# Two helices against a PUM-HD protein

Our starting design is a 70-residue minibinder that lays two helices against a PUM-HD domain-containing protein from the PACMAD clade of grasses.

Here is the target: MDTNHSADSSPLGRSASNNASRLGSSSSSRSSSSSSQRAGDFDADGAGLRSLIRRIKEYGVDQETLHDVTRNLVAFSTHWLGSYAVEACILKCPTPLDRELVAATFAALRDHELAEMVQDEYGSCVLQAFLQSAAKDDFLGQEQPRELAQRIERLPEAVLEQTHAKRTVKAIRRMFTRRGD

And here is the starting binder: LISRFLRRLRKSIKRLRKLIAALAAAISSSSSSSSSEEEELLEKLTENLKEMEEIFEDFKAEEEEEEAEQ

Predicted complex (target, then binder):
């Protein structure tokens, strides 16, 4: 098994049924340990989020923060406090490779995730911050942010009529009209 | 970064304060004191408001430091 680093607890991590994890949710099929406190489990109401925000303020964006945020982008982006962590990743990542990871994570959003974010008070601000930052980033180039902006503009009309979505579309048009050669 | 976050958080705090006040008034004016669901909701919203206010004051102190440096 050359692709898996799960060395700490169960060597295989596939105890019980993999597809039945949604029921009960406390007994995950991903781990043979009793609790499913695995990676990707962002708890928006816990002390973990406050601790993460404190680390960002004191030490900036480190690799743990970057991976936690990018793995749970929508959940962080639509949270009143978590959205700060996302904006920090967008604006304060120390290396171009970290900024590329952030951009790739936004590019990988599905259409229904984009629709959720653009209609959210916090998520819409995060999308705008990302597009503004990426449009100015010479390392990333212009293709990814333009494509994401186009995907947002092509969301269903019912989505785009929502107040936050309307504002986001207006901001997108300002960002990219300046280069309308 | 901090200024945009504080503006959003201030609005969220205002909305939550209004919601809490309205819910508390509704519970108080009701003749029934048996609505434990409403009382639990009020407690949760009040706790969330406290958390938001604490974070707001923390970030506000940092914003003031940034302004003094500029």
């Amino acid at each position: 098994m050359d692709t898996n680093h799960s060395a700490d607890s169960s060597p295989l991590g596939r105890s019980a049924s993999n597809n039945a994890s949604r029921l009960g949710s406390s007994s995950s099929s991903r781990s043979s340990s009793s609790s499913s406190q695995r990676a990707g489990d962002f708890d928006a109401d816990g002390a973990g989020l406050r601790s993460l925000i404190r680390r960002i303020k004191e030490y900036g964006v480190d690799q743990e923060t970057l991976h936690d945020v990018t793995r749970n982008l929508v959940a962080f982006s639509t949270h009143w406090l978590g959205s700060y962590a996302v904006e920090a990743c967008i604006l304060k990542c120390p290396t171009p490779l970290d900024r590329e990871l952030v951009a790739a994570t936004f590019a990988a959003l599905r259409d229904h995730e984009l629709a959720e974010m653009v209609q959210d008070e916090y998520g819409s601000c995060v999308l705008q911050a990302f597009l503004q930052s990426a449009a100015k980033d010479d390392f990333l180039g212009q293709e990814q942010p333009r494509e994401l902006a186009q995907r947002i503009e092509r969301l269903p009309e019912a989505v785009l009529e929502q107040t936050h979505a309307k504002r986001t579309v207006k901001a997108i048009r300002r960002m990219f009209t300046r280069r309308g050669d | 970064l901090i200024s945009r976050f504080l503006r959003r958080l201030r609005k969220s705090i205002k909305r939550l304060r209004k919601l809490i006040a309205a819910l508390a008034a509704a519970i108080s004016s009701s003749s029934s004191s048996s609505s434990s669901e409403e009382e639990e909701l009020l407690e949760k919203l009040t706790e969330n408001l406290k958390e938001m206010e604490e974070i707001f004051e923390d970030f506000k102190a940092e914003e003031e430091e940034e302004e003094a440096e500029q």

The binder's Leu1, Phe5, Leu9, Met52, Ile55 and Phe59 cover a largely hydrophobic surface around the target's Trp80, Leu81 and Tyr84. Salt bridges flank this patch: the first helix offers arginines to the target's Glu87 and Glu121, and the second offers acids to its Arg50 and Lys57.

All structures here are computed, and each swap's effect is inferred from those predictions rather than measured. Every round modifies the best design so far, which we call the parent.

## Round 1: E51Q, E54R, F59H

The binder's Glu51 and Glu54 both pair with the target's Arg50, and Glu51 also touches its Trp80. Binder Phe59 rests on the target's Ile53, Lys57 and Tyr84.

Compared with the parent, these swaps are predicted to reduce affinity sharply. No reliable pose emerges, so we keep the parent. Removing two acids beside an arginine and adding a positive charge could be costly, though His59 may share the blame.

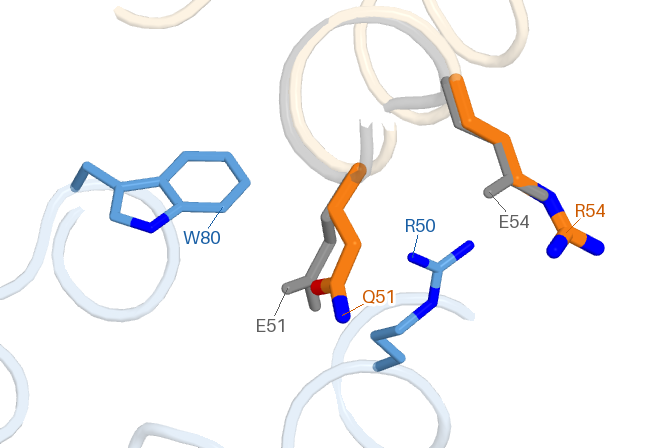
E51Q and E54R, overlaid on the parent's pose near target Arg50 and Trp80, with old side chains gray, new ones orange and target residues blue. Only one of the repeated predictions is pictured each time, with dashes for its possible hydrogen bonds; the text counts only contacts that most of the models share.

## Round 2: F5L, E51W, M52I

The binder's Phe5 lies against the target's Leu81 and Tyr84. Its Glu51 and Met52 both meet the target's Trp80, with Glu51 also bridging to Arg50.

So, variant versus parent: the variant is expected to bind far more weakly, and the parent stays. Its placement is uncertain. Losing an aromatic ring or crowding Trp80 could each be responsible.

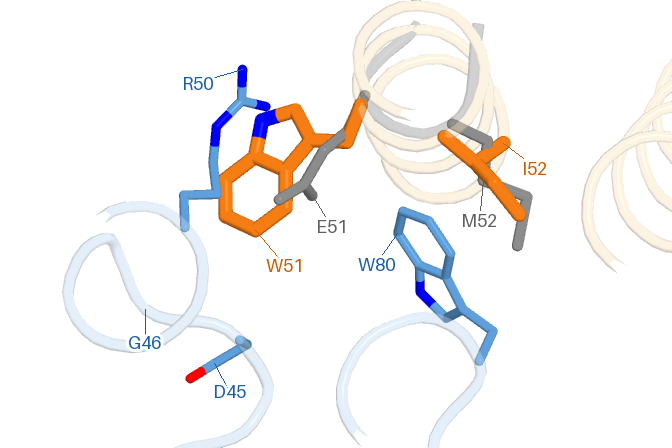
E51W and M52I, overlaid on the parent's pose near target Asp45, Arg50 and Trp80.

## Round 3: F5T, E51W, M52W, F59Y

Those same three binder positions change again, together with Phe59, which shares the target's Tyr84 with Phe5.

The change badly hurts predicted binding and is dropped. Again we have no trustworthy pose. Threonine offers much less hydrophobic surface than phenylalanine, and two tryptophans may not fit, but we cannot separate these effects.

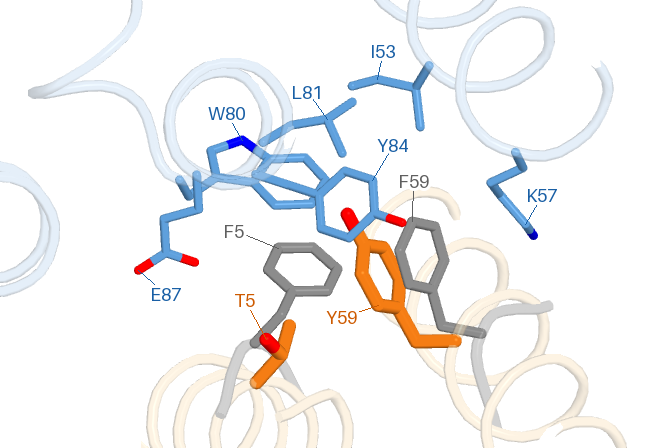
F59Y and F5T, overlaid on the parent's pose near target Ile53, Lys57, Leu81 and Tyr84.

## Round 4: L1M, R8L, F59R, E62M

The binder's Leu1 lies along the target helix from Tyr84 to Lys92, and its Arg8 pairs with target Glu87. Across the site, binder Phe59 and Glu62 both contact the target's Lys57.

This set is predicted to lower affinity greatly, so the parent stands. The variant finds no convincing pose. Plausibly, it suffers from giving up two salt bridges while placing an arginine beside a lysine.

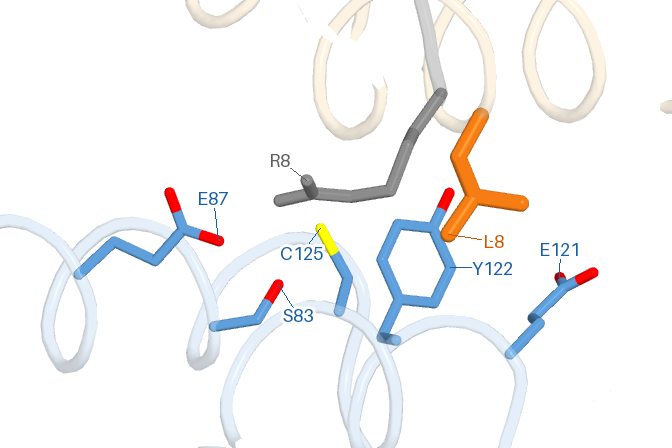
R8L near target Ser83, Glu87, Tyr122 and Cys125.

## Round 5: S12I, R15H, D58Q, F59L

The binder's Ser12 hydrogen-bonds to target Tyr122, Arg15 pairs with target Glu121, and Asp58 pairs with target Lys57. Binder Phe59 sits against that lysine too.

Set against the parent, the variant should bind much more weakly, by prediction, and we leave it behind. Without a dependable pose, we can only suspect the combined loss of polar partners and an aromatic ring.

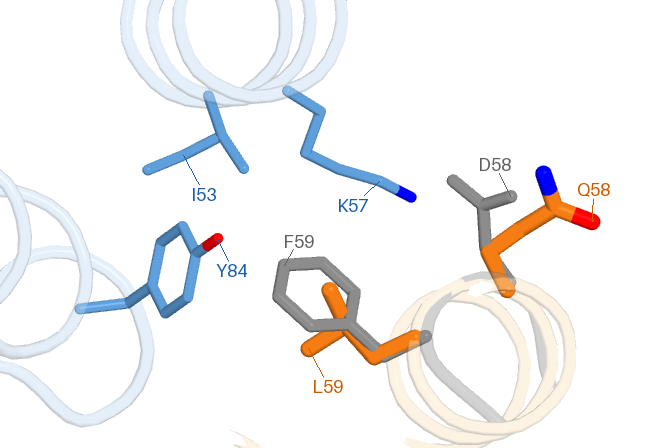
F59L and D58Q, overlaid on the parent's pose near target Ile53, Lys57 and Tyr84.

## Round 6: L1F, R8H, L9H, E62A

Here the binder's Leu1 sits by the target's Ala88 and Leu91, and Leu9 leans on its Trp80. Binder Arg8 and Glu62 bridge to target Glu87 and Lys57, respectively.

These swaps do heavy damage to modelled binding, and none is kept. The pose is unresolved. Mostly neutral histidine is probably a poor substitute for either a charged arginine or a greasy leucine.

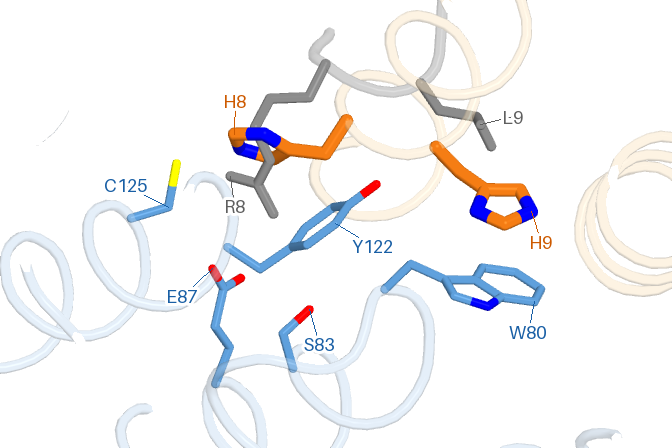
R8H and L9H near target Trp80, Glu87 and Tyr122.

## Round 7: L1M, I55V, D58E

The binder's Leu1 touches the target's Tyr84, Glu87, Ala88, Leu91 and Lys92. Binder Ile55 sits against target Arg50, Trp80 and Leu81, while Asp58 pairs with target Lys57.

The trio is predicted to enhance affinity, and it becomes our parent. Met1 and Val55 keep their predecessors' partners. The pose shifts, Glu58 bridges to the target's Arg50 and Arg54, and binder Glu51 loses its bridge to Arg50. Glutamate's longer reach may suit these arginines, although no swap is tested alone.

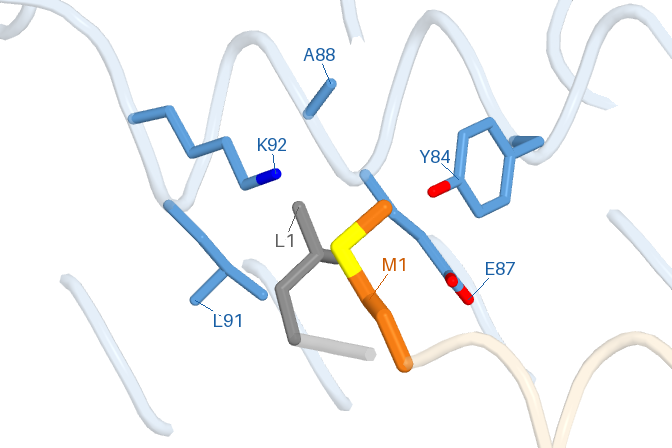
L1M near target Tyr84, Glu87, Ala88, Leu91 and Lys92.

## Round 8: F5H

This single swap replaces the binder's Phe5, which nestles against the target's Leu81 and Tyr84.

So, F5H versus the parent: the variant is predicted to bind more weakly, and Phe5 stays. In a shifted pose, His5 touches target Ser83 and Tyr84, while binder Phe59 picks up Leu81. A smaller, more polar ring probably covers this hydrophobic patch less well.

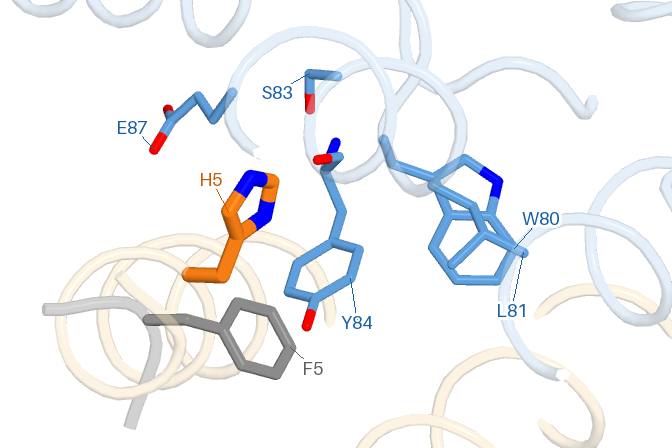
F5H near target Leu81, Ser83 and Tyr84.

## Round 9: I2L, F59Y

The binder's Ile2 just grazes the target's Tyr84. Binder Phe59 contacts that tyrosine along with Ile53 and Lys57.

The change helps predicted binding, and both swaps carry forward. Leu2 still only brushes Tyr84, and Tyr59 keeps Tyr84 alone of its predecessor's partners, so the contacts do not explain the gain. Notice that F59Y also appears in round 3: a group's outcome says little about each member.

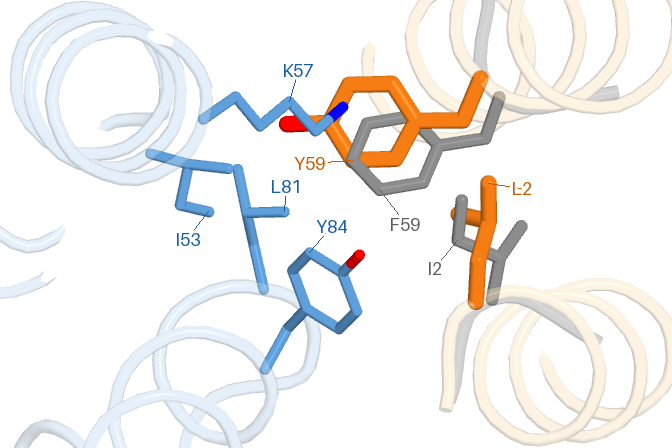
F59Y and I2L near target Ile53, Lys57, Leu81 and Tyr84.

## Round 10: R15N

The binder's Arg15 forms a salt bridge with Glu121, in a target loop.

R15N is predicted to leave affinity about where the parent has it, and we retain the arginine. Asn15 makes no lasting contact. The bridge seems to contribute little, perhaps because water competes well for charges at the edge of a site.

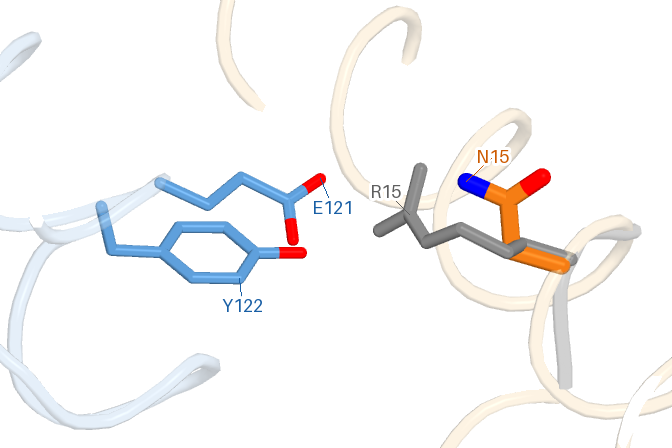
R15N near target Glu121 and Tyr122.

## Round 11: L9H

Now the binder's Leu9, which rests on the target's Trp80, changes on its own.

Beside the parent, this variant is expected to bind far more weakly, so leucine remains. His9 still touches Trp80, but the pose moves and binder Tyr59 loses the target's Tyr84. The tryptophan likely needs a nonpolar neighbour here, which may also bear on round 6.

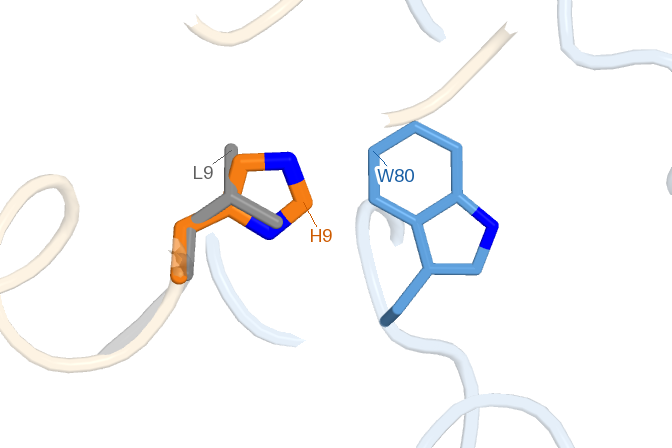
L9H beside target Trp80, with the parent overlaid on the new pose.

## Round 12: F5V, E54Q, E58D, Y59M

The binder's Phe5 and Tyr59 both contact the target's Tyr84, while its Glu54 and Glu58 pair with target Arg50.

The change severely hurts computed binding and is discarded. No credible pose remains. Tyr84 loses two aromatic neighbours, and Arg50 sees one acid neutralized and another shortened; either could matter.

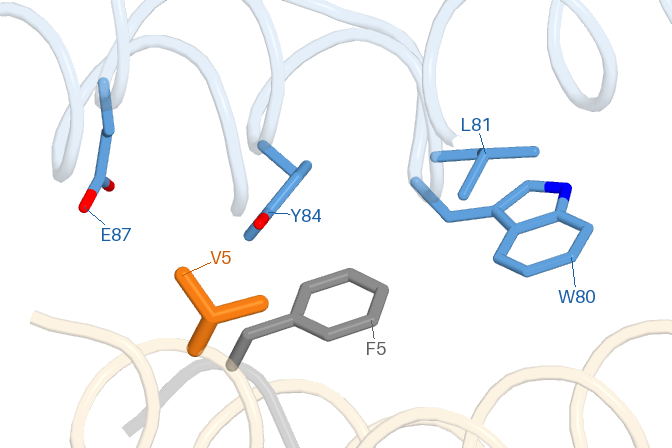
F5V near target Trp80, Leu81, Tyr84 and Glu87.

## Round 13: L16T, K44F, N48Q, E51A

The binder's Leu16 and Lys44 have no persistent target contact. Its Asn48 hydrogen-bonds to the target's Trp80, and Glu51 lies against that same residue.

Together, the swaps are predicted to raise affinity, giving us a new parent. Thr16 stays off the target, Phe44 meets target Ala44, Gln48 rests on Trp80, and Ala51 touches target Asp45 and Trp80. As the pose adjusts, binder Arg8 gains a hydrogen bond to target Ser83, and Glu58 lets go of Arg50.

A small, uncharged residue at 51 may let the helix settle near the acidic Asp45. That would fit the earlier results with glutamine and tryptophan there, but the credit belongs to the group.

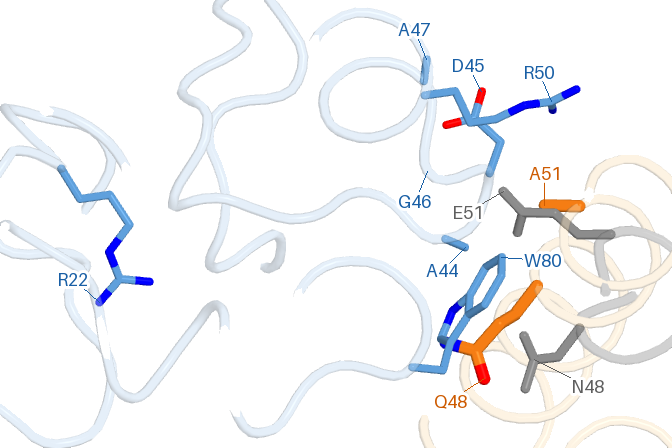
E51A and N48Q near target Ala44, Asp45, Arg50 and Trp80.

## Round 14: R8N, E62Q

The binder's Arg8 engages the target's Ser83, Glu87 and Cys125, and its Glu62 pairs with target Lys57.

Variant versus parent: the variant is modelled to bind much more weakly, and both charges stay. The pose shifts, leaving Asn8 only skimming target Glu121, Tyr122 and Cys125, while Gln62 hydrogen-bonds to Lys57. Asparagine probably lacks the reach and charge to hold Glu87, though the other lost salt bridge could matter too.

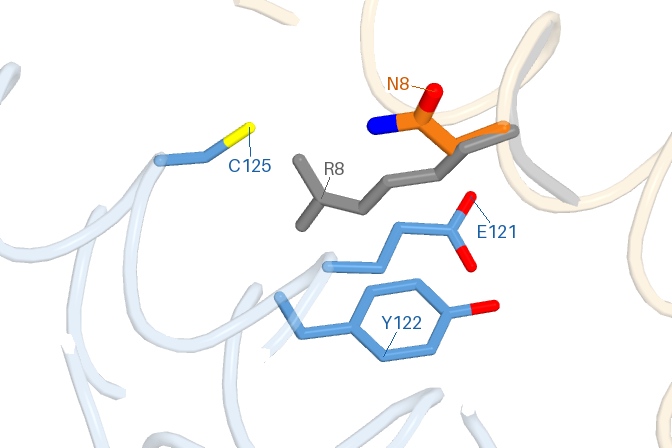
R8N near target Glu121, Tyr122 and Cys125, with the parent overlaid on the new pose.

## Round 15: E47T

The binder's Glu47 makes only glancing contact with the target's Ala44 and Asp45.

The E47T change helps predicted binding, and we carry it forward. The pose shifts, and Thr47 sits against both loop residues. Removing a negative charge beside Asp45 likely eases repulsion and lets a shorter side chain tuck in.

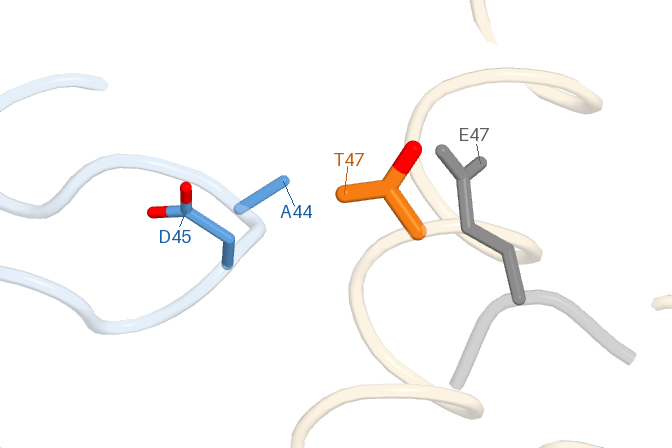
E47T near target Ala44 and Asp45.

## Round 16: E38L

The binder's Glu38 has no regular partner on the target.

E38L is predicted to preserve roughly the parent's affinity, and we keep the parent. Leu38 finds no partner either, which probably explains the indifference, although the pose moves and binder Glu58 loses its bridge to target Arg54.

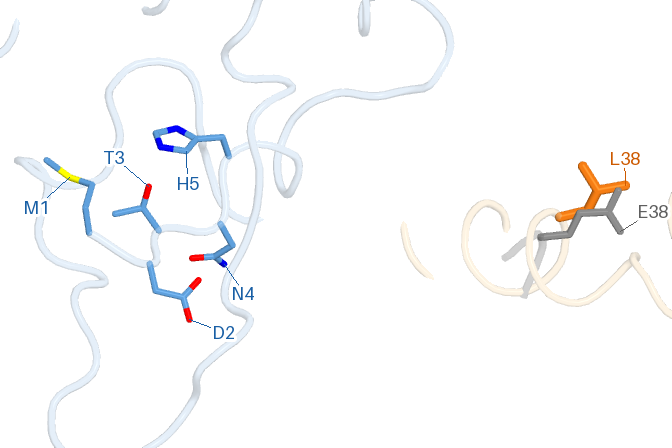
E38L with target residues Met1 through His5.

## What this target wants

The best design is the one from round 15: MLSRFLRRLRKSIKRTRKLIAALAAAISSSSSSSSSEEEELLEFLTTQLKAMEEVFEEYKAEEEEEEAEQ

It combines the swaps from rounds 7, 9, 13 and 15. Its modelled interface is confident, and it is predicted to bind far better than the start.

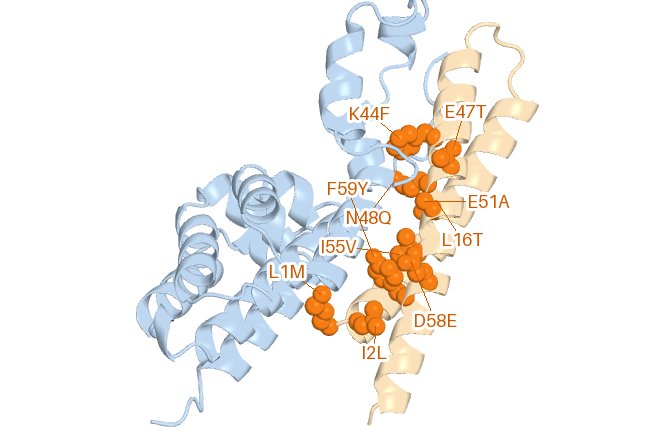
The final complex, with the target pale blue, the binder pale orange and side chains that differ from the start as orange spheres.

The predictions favor hydrophobic cover for the target's Trp80, Leu81 and Tyr84. The clearest evidence is for binder Phe5 and Leu9, where histidine alone lowers predicted affinity. Met1, Met52, Val55 and an aromatic residue at 59 complete that cover, with Gln48 also against Trp80.

Around it, they favor matched charges: binder Arg8 facing target Glu87, and binder Glu54, Glu58 and Glu62 facing target Arg50, Arg54 and Lys57. That evidence comes from grouped swaps, whereas binder Arg15, tested alone, looks dispensable.

By the target's Ala44 and Asp45, the predictions favor small, uncharged side chains, namely binder Thr47 and, less certainly, Ala51, with Phe44 alongside. They suggest avoiding an acid at 47, bulk at 51, polar replacements at 5 and 9, and the loss of several salt bridges at once.